# Mutational analysis of a minibinder against a DUF3313 domain-containing protein

The site on this DUF3313 domain-containing protein poses a mixed chemical problem. Its strands and loops present aliphatic and aromatic side chains among lysines, glutamates and exposed backbone, so a binder must cover nonpolar surface without leaving buried polar groups unpaired.

Target sequence: MRFSLSVPVLTLALLAAGCTSHVADKQQYSGFLGDYSQLQPEKSPSGKPTLRWVSPDYRDADYRGVVYTPVVYYPVPRPNARVSQQTLDEVRSYTDSQLKRAISERKPLVTQKGPQTLVVKTAITAVSAENKGMQFYEVVPVAAVVASTMAATGHRTQESALFLEVEAVDGQTGKPLIKVVRKAFGKPLPNSSTPITLNDLRPAIDEMVRDVVAFSTP

Starting binder sequence: QLSVAEFAHRFLRDFLKENPDADPEEAFEEFKEYMRKNSGFAADEDGDEYLDMIFFIFFRLLRQ

Folding the sequences together gives this model.
């Protein structure tokens, strides 16, 4: 497939020269975070690839409490043969309880936003099954659903996966301070028709939760 | 200077405009080639995992 786009990709970040100023598109993003342009590749505390941004103005010691908001799916999920509504409910509930506990180990949970509080907002943005060694997605409108179009290939090992997006904002001003996007893999799946369960995703959830406990900023 | 996310968003926007019915796997392979050439990502497991997350974000946003 050939692109008609002659975006000169290289050095031409010509974009950097001025074309980018024509395309101040930061408000084009309609995802959970609203603005993904600041995210950078980073390693999580467990050494896993993560996309994150921490405001240069953020100082952990300035914040004494967290207003924790329940984990949501974003966008609203649609169950299918691979991921039932029961699995979606169980995954959300487990992720929520584990993440809330992990955050409380770092800072006290408080019920009202205000000075020196962080408001933490979290979304599960996909639950997927991927062929091992290949990265492959079926996305929206069924954002919590992934199906391999290779379902008939029952010989390929798949891995369950979970995508998570987290934002922390200043509880007084609403200013974004921290954004994290990551993917973590769960247990192998025996074939492309086996329904995904919470037990399959538990290792992914636990990994992400451990990384929250160990999260640090300069 | 243009962020990695802005490179990715613009590339995928333009790619999907030209190829509105693109298979996600094909789109991902074209995206990886572009990013490796133009944004310095290594062709290794770590580089591919970063590109996977970036691709997922913008492919999803653009196909809504």
């Amino acid at each position: 497939m050939r692109f008609s786009l002659s975006v000169p990709v290289l050095t031409l970040a010509l974009l950097a020269a001025g074309c980018t100023s024509h395309v101040a598109d930061k408000q084009q993003y309609s995802g959970f975070l609203g603005d993904y342009s600041q995210l950078q590749p980073e390693k999580s505390p467990s050494g896993k690839p993560t996309l994150r941004w921490v405001s240069p103005d953020y100082r952990d010691a300035d914040y004494r409490g967290v207003v924790y908001t329940p984990v949501v799916y974003y966008p609203v999920p649609r169950p299918n043969a691979r991921v039932s509504q029961q699995t979606l409910d169980e995954v959300r509930s487990y992720t929520d309880s584990q993440l809330k506990r992990a955050i409380s180990e770092r800072k006290p949970l408080v019920t009202q936003k205000g000075p020196q509080t962080l408001v933490v907002k979290t979304a599960i943005t996909a639950v997927s099954a991927e062929n091992k060694g290949m990265q492959f997605y079926e996305v929206v409108p069924v954002a919590a659903v992934v199906a391999s179009t290779m379902a008939a290939t029952g010989h390929r090992t798949q891995e369950s996966a979970l995508f998570l997006e987290v934002e922390a904002v200043d509880g007084q001003t609403g200013k974004p301070l921290i954004k994290v996007v990551r993917k973590a893999f769960g247990k192998p799946l025996p074939n492309s028709s086996t329904p995904i369960t919470l037990n399959d995703l538990r290792p992914a959830i636990d990994e992400m939760v451990r990384d929250v406990v160990a999260f640090s900023t300069p | 200077q243009l962020s990695v996310a802005e490179f990715a968003h613009r590339f995928l926007r333009d790619f999907l405009k030209e190829n509105p019915d693109a298979d996600p796997e094909e789109a991902f392979e074209e995206f990886k080639e572009y990013m490796r050439k133009n944004s310095g990502f290594a062709a290794d497991e770590d580089g591919d995992e970063y590109l996977d997350m970036i691709f997922f974000i913008f492919f999803r946003l653009l196909r809504q």

The 64-residue binder has three helices and meets the target mainly through helix 3. Each step mutates the template, meaning the best design so far, and is compared with it. All structures and binding effects, however plausible, are computed rather than measured.

Step 1. The mutations are S3T+E30A+D52S+F58Y. Binder Ser3 hydrogen-bonds to the backbone of target Ser37, and binder Glu30 has no steady partner. On helix 3, Asp52 pairs with target Lys183, hydrogen-bonds to Tyr137 and lies near the like-charged Glu130, while binder Phe58 rests on target Tyr29 and Tyr36. The change is predicted to hurt binding greatly, and the template stands. The variant cannot be placed reliably; loss of the salt bridge is one possible cause.

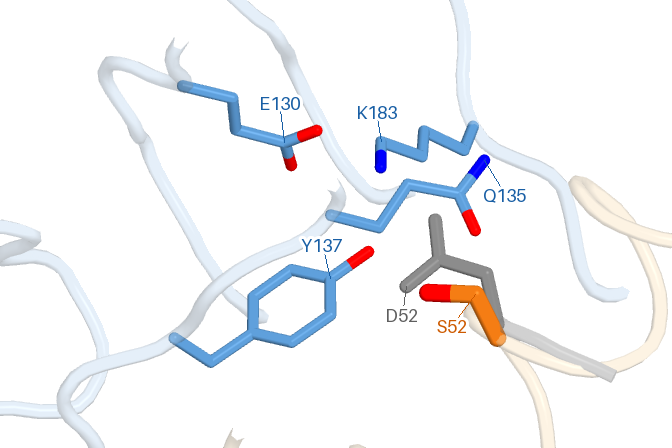
D52S, overlaid on the template pose, with the old side chain gray, the new one orange and target Glu130, Tyr137 and Lys183 blue. Only one of the repeated predictions is pictured each time, with dashes for its possible hydrogen bonds; the text follows the consensus of the predictions, so the two can differ.

Step 2. Q1G+L2E+D48N+D52S alters binder Gln1 and Leu2, which have no stable contacts, Asp48, which grazes target Gln135, and Asp52, the partner of target Lys183. The resulting design is predicted to be a looser binder than the template and is dropped. Binder Asn48 has no steady contact, and Ser52 only brushes target Gln135. The pose shifts, and binder Tyr50 loses its hydrogen bond to target Glu42. Losing the aspartate's polar contacts may outweigh any relief of repulsion from target Glu130.

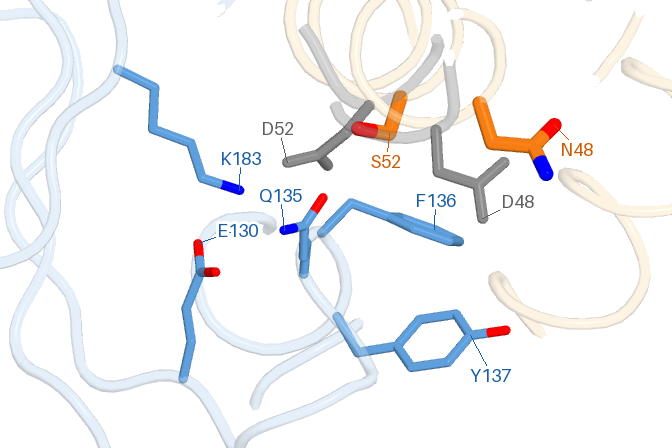
D52S+D48N beside target Glu130, Gln135, Tyr137 and Lys183.

Step 3. S3T+E49L+F56Y+F59M changes binder Ser3, bonded to target Ser37, and three helix 3 residues. Glu49 touches target Pro49, Phe56 sits against target Ala126, Tyr137, Val139 and Phe163, and Phe59 has no steady partner. The set pushes predicted binding sharply upward and becomes the template. In a shifted pose, binder Leu49 reaches target Pro49, Lys183 and Phe185, and binder Tyr56 hydrogen-bonds to the backbone of target Thr125 while staying against Ala126 and Phe163. Binder Thr3 and Met59 make no lasting contact here. Broader nonpolar packing and the new hydrogen bond probably explain the gain, although neither is tested alone.

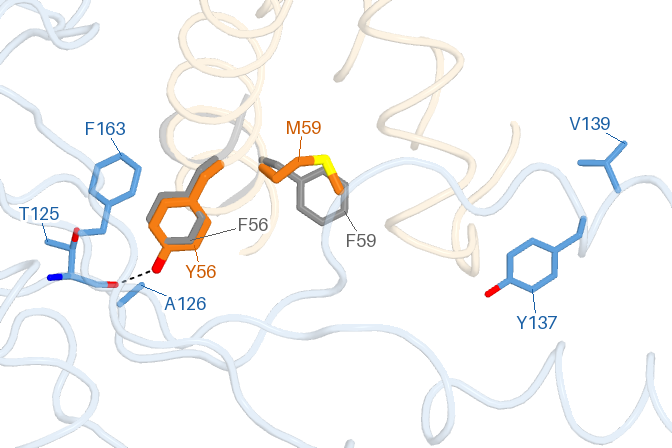
F56Y+F59M with target Thr125, Ala126, Val139 and Phe163.

Step 4. A5V+L62N replaces Ala5 of helix 1, which touches target Ser37, and Leu62 of helix 3, which has no regular contact. The predicted outcome for target engagement is an improvement, and both mutations join the template. Binder Val5 spans target Ser37 and Leu39, while binder Asn62 stays free. The pose adjusts, bringing binder Val4 onto target Pro41 at the cost of some helix 3 packing. The larger side chain may seat helix 1 more snugly against this loop.

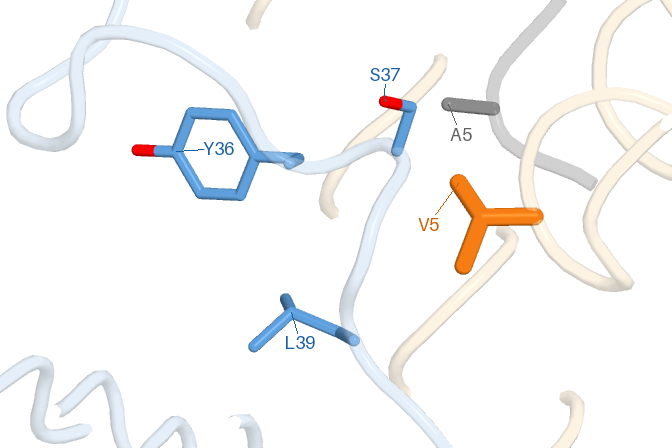
A5V beside target Tyr36, Ser37 and Leu39.

Step 5. V5R+Y56F replaces the binder valine on target Ser37 and Leu39 and removes the hydroxyl from binder Tyr56, which bonds to target Thr125. The computed verdict is much worsened binding, so the template is kept. Binder Arg5 instead meets target Ala13, and binder Thr3 and Val4 lose their template contacts with target Ser37 and Pro41. Binder Phe56 still packs but makes no hydrogen bond. A poor fit for the long, charged arginine, the missing hydroxyl, or both could be responsible.

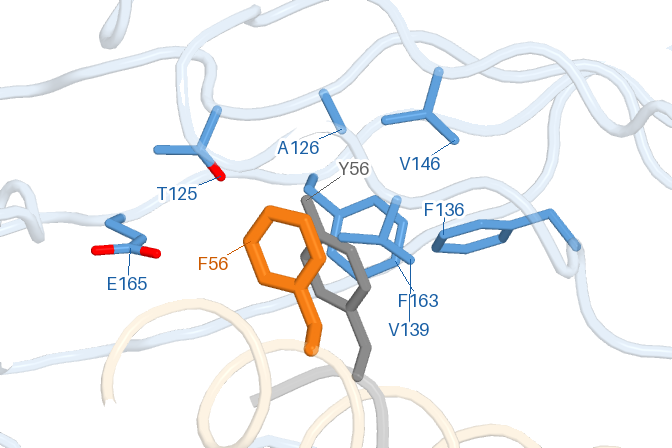
Y56F among target Thr125, Ala126, Val139 and Phe163.

Step 6. D52L+R60T replaces two charges on helix 3: Asp52, paired with target Lys183, and Arg60, paired with target Glu165 and resting on Thr125. The change is expected to hurt binding severely and is not kept. In a shifted pose, binder Leu52 contacts target Met134, Phe136 and Lys183, whereas binder Thr60 only skims target Val139 and Pro141. The added nonpolar contact apparently cannot replace the salt bridges.

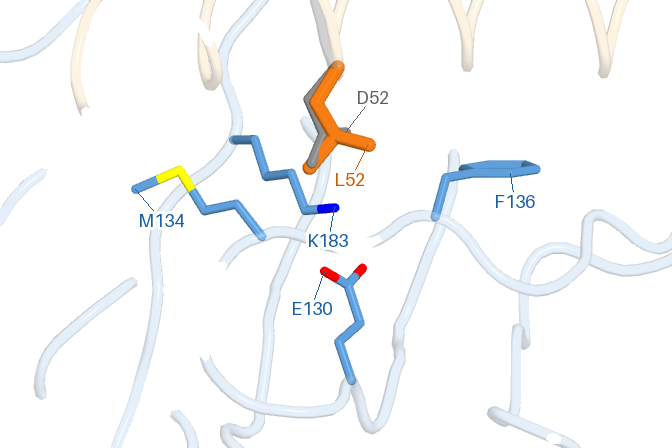
D52L near target Glu130, Met134, Phe136 and Lys183, with the template overlaid on the new pose.

Step 7. E6Y+P24L+M53V+R60N spans all three helices. Binder Glu6 touches target Ser37, Pro24 grazes target Tyr137, and Arg60 pairs with target Glu165. Binder Met53 nestles among target Pro49, Thr50, Leu51, Phe163, Arg182 and Lys183. The result is modelled as a far looser binder than the template and is discarded. No dependable pose emerges, but valine probably lacks methionine's reach, and asparagine cannot form a salt bridge.

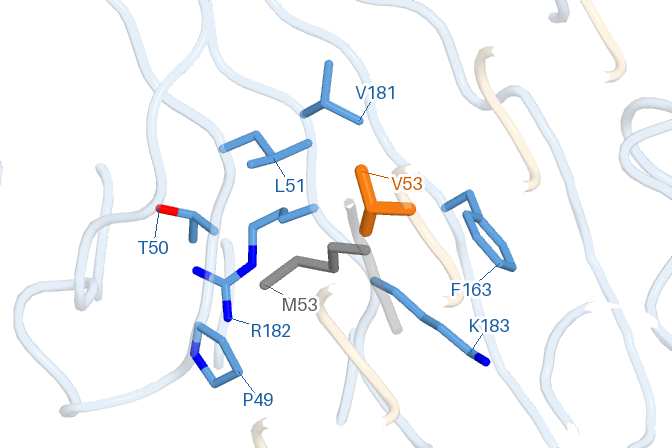
M53V among target Pro49, Leu51, Phe163 and Lys183.

Step 8. E6T+L49V shortens binder Glu6, on target Ser37, and binder Leu49, on target Pro49, Lys183 and Phe185. The pair pushes predicted binding steeply downward, leaving the template unchanged. Binder Thr6 hydrogen-bonds to the backbone of target Ser37, and binder Val49 keeps the leucine's partners. The pose moves, however, separating binder Met53 from target Phe163 and binder Tyr50 from target Glu42. The local contacts do not explain so large a loss; placing β-branched residues in helices may contribute.

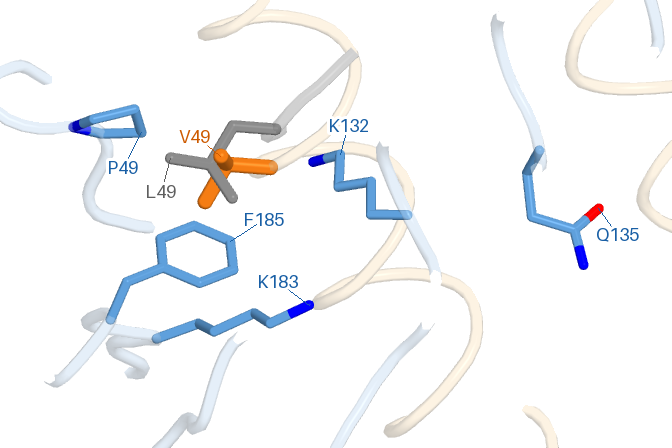
L49V beside target Pro49, Lys183 and Phe185.

Step 9. E25W+D48I replaces Glu25 of helix 2, which lies against target Phe136, and Asp48 of helix 3, which just reaches target Gln135. The predicted outcome for engagement is a large loss, and neither is retained. Binder Trp25 meets target Tyr137, while binder Ile48 finds no steady partner. Binder Thr3 and Val5 lose packing against target Ser37, as does binder Leu49 against target Lys183. The added hydrophobic bulk seems to buy little, although the cause of the distant losses is unclear.

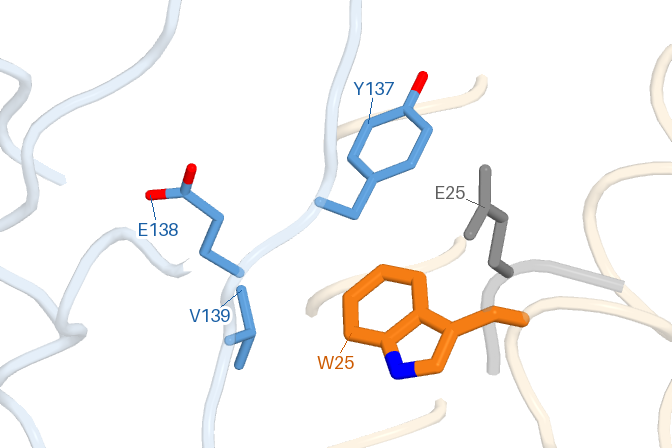
E25W near target Tyr137, Glu138 and Val139, with the template overlaid on the new pose.

Step 10. D46L+Y50V alters the early part of helix 3. Asp46 pairs with target Lys43 and touches Pro49, while binder Tyr50 covers target Pro41, Glu42 and Pro49 and hydrogen-bonds to the Glu42 backbone. The modelled verdict is greatly worsened binding, and the template stands. The binder shifts, with Val50 touching only target Pro41 and Leu46 scarcely reaching it. Neither side chain can form polar bonds, which probably loosens the hold on this strand.

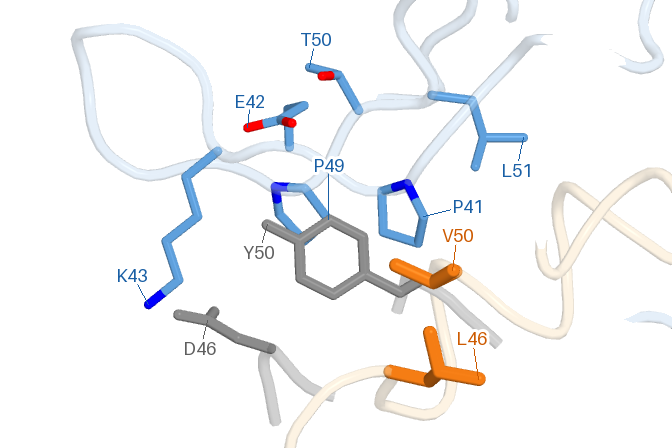
Y50V+D46L beside target Pro41, Glu42, Lys43 and Pro49.

Step 11. M53I+I54V+I57P+L61H remodels the nonpolar face of helix 3. Met53 sits in the patch around target Leu51 and Phe163, Ile54 touches target Leu51, and Ile57 and Leu61 meet target Tyr36. The change is predicted to hurt binding heavily and is dropped. The variant has no reliable placement. Proline may disrupt the helix, but its effect cannot be separated from the others.

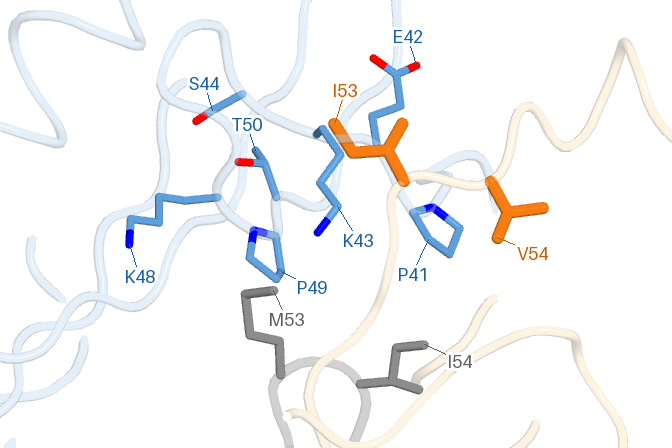
M53I+I54V, overlaid on the template pose, with target Pro41, Glu42, Pro49 and Thr50.

Step 12. D46S+L61V trims binder Asp46, the partner of target Lys43, and binder Leu61, which rests on target Tyr36. The resulting design is expected to bind far more loosely than the template and is set aside. Binder Ser46 hydrogen-bonds to the lysine and Val61 still meets the tyrosine, but the pose shifts and binder Asp52 loses packing against target Lys183. A neutral hydrogen bond may be a poor substitute for the charge pair, though the shorter valine could also matter.

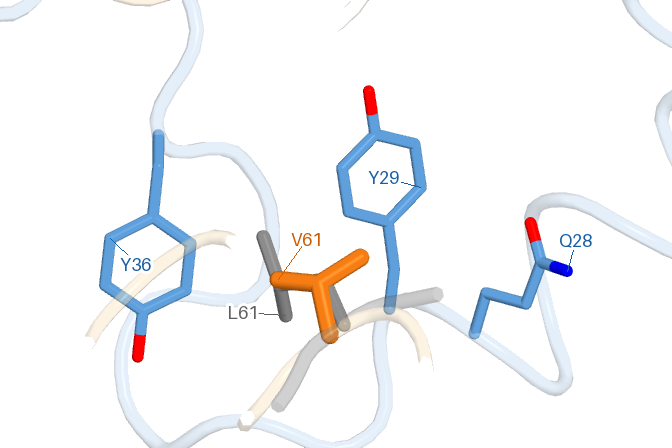
L61V near target Gln28, Tyr29 and Tyr36, with the template overlaid on the new pose.

Step 13. T3Y+F28T+D46F+D52P replaces binder Thr3, bonded to target Ser37, and binder Phe28, which brushes target Gln135 and Phe136, along with the aspartates paired with target Lys43 and Lys183. The set drives computed binding far downward and is not adopted. With no trustworthy pose, lost salt bridges and a proline within helix 3 remain only plausible explanations.

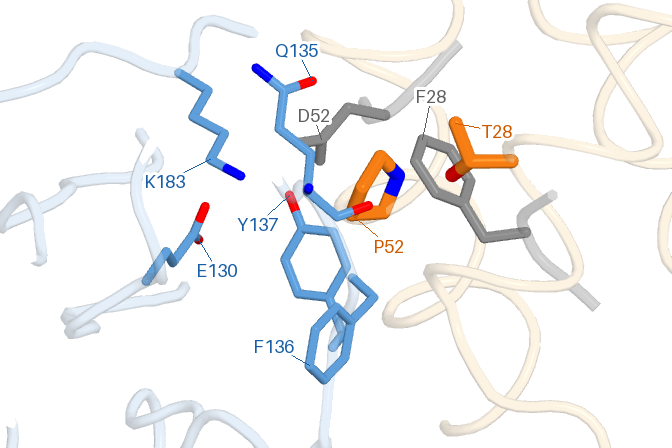
D52P+F28T, overlaid on the template pose, with target Gln135, Phe136, Tyr137 and Lys183.

Step 14. I54H+R60D changes binder Ile54, on target Leu51, and reverses the charge of binder Arg60, paired with target Glu165. The predicted outcome for engagement is a large loss, so the template remains. The model finds no convincing arrangement. Aspartate may repel the glutamate, and histidine may suit the leucine contact poorly.

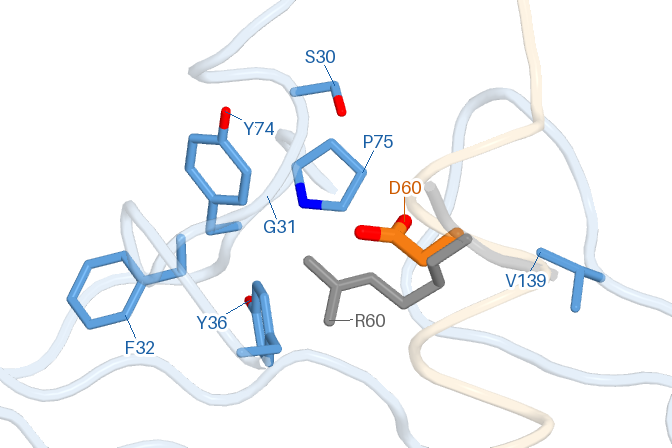
R60D, overlaid on the template pose, with target Phe32, Tyr36, Tyr74 and Val139.

Step 15. F28S+F41Y+Y50I+R63W alters binder Phe28, which grazes target Gln135 and Phe136, and binder Tyr50, which bonds to target Glu42. In the binder's loops, Phe41 touches target Pro41 and Arg63 has no steady partner. The computed verdict is much worsened binding, and the set is dropped. In a shifted pose, binder Ser28, Tyr41 and Trp63 meet target Tyr137, Pro41 and Val140, respectively. Binder Ile50 contacts target Pro41, Pro49 and Leu51 but not Glu42, so the missing hydrogen bond may outweigh the new packing.

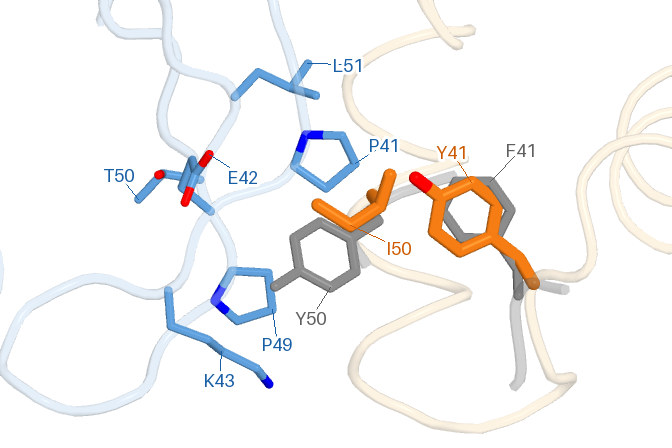
Y50I+F41Y beside target Pro41, Glu42, Pro49 and Leu51.

The best design overall comes from step 4. It carries S3T+A5V+E49L+F56Y+F59M+L62N, has a confidently modelled interface and is predicted to bind far better than the starting binder.

Final binder sequence: QLTVVEFAHRFLRDFLKENPDADPEEAFEEFKEYMRKNSGFAADEDGDLYLDMIFYIFMRLNRQ

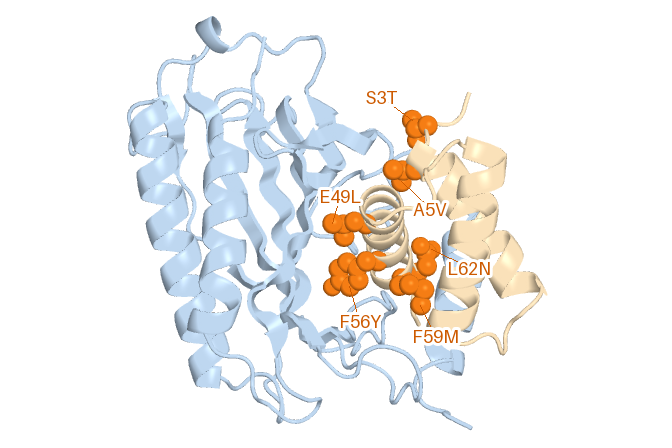
The final complex, with the target pale blue, the binder pale orange and side chains that differ from the start as orange spheres.

For this target, the predictions favor an unbroken helix 3 with a nonpolar face, although mutations made in groups leave individual roles inferred. Binder Leu49 and Met53 supply the reach to cover target Pro49, Leu51, Phe163 and Phe185, and the aliphatic Ile54, Ile57 and Leu61 of the binder continue that face from target Leu51 to Tyr36. On helix 1, a compact hydrophobic residue at position 5 appears to suit target Ser37 and Leu39.

Around this face, the predictions favor matched polar groups: binder tyrosines at 50 and 56 for the backbone of target Glu42 and Thr125, aspartates at 46 and 52 for target Lys43 and Lys183, and arginine at 60 for target Glu165. They disfavor designs that remove or reverse these charges, replace either tyrosine, shorten the packing side chains or put proline in helix 3, even when new contacts appear elsewhere.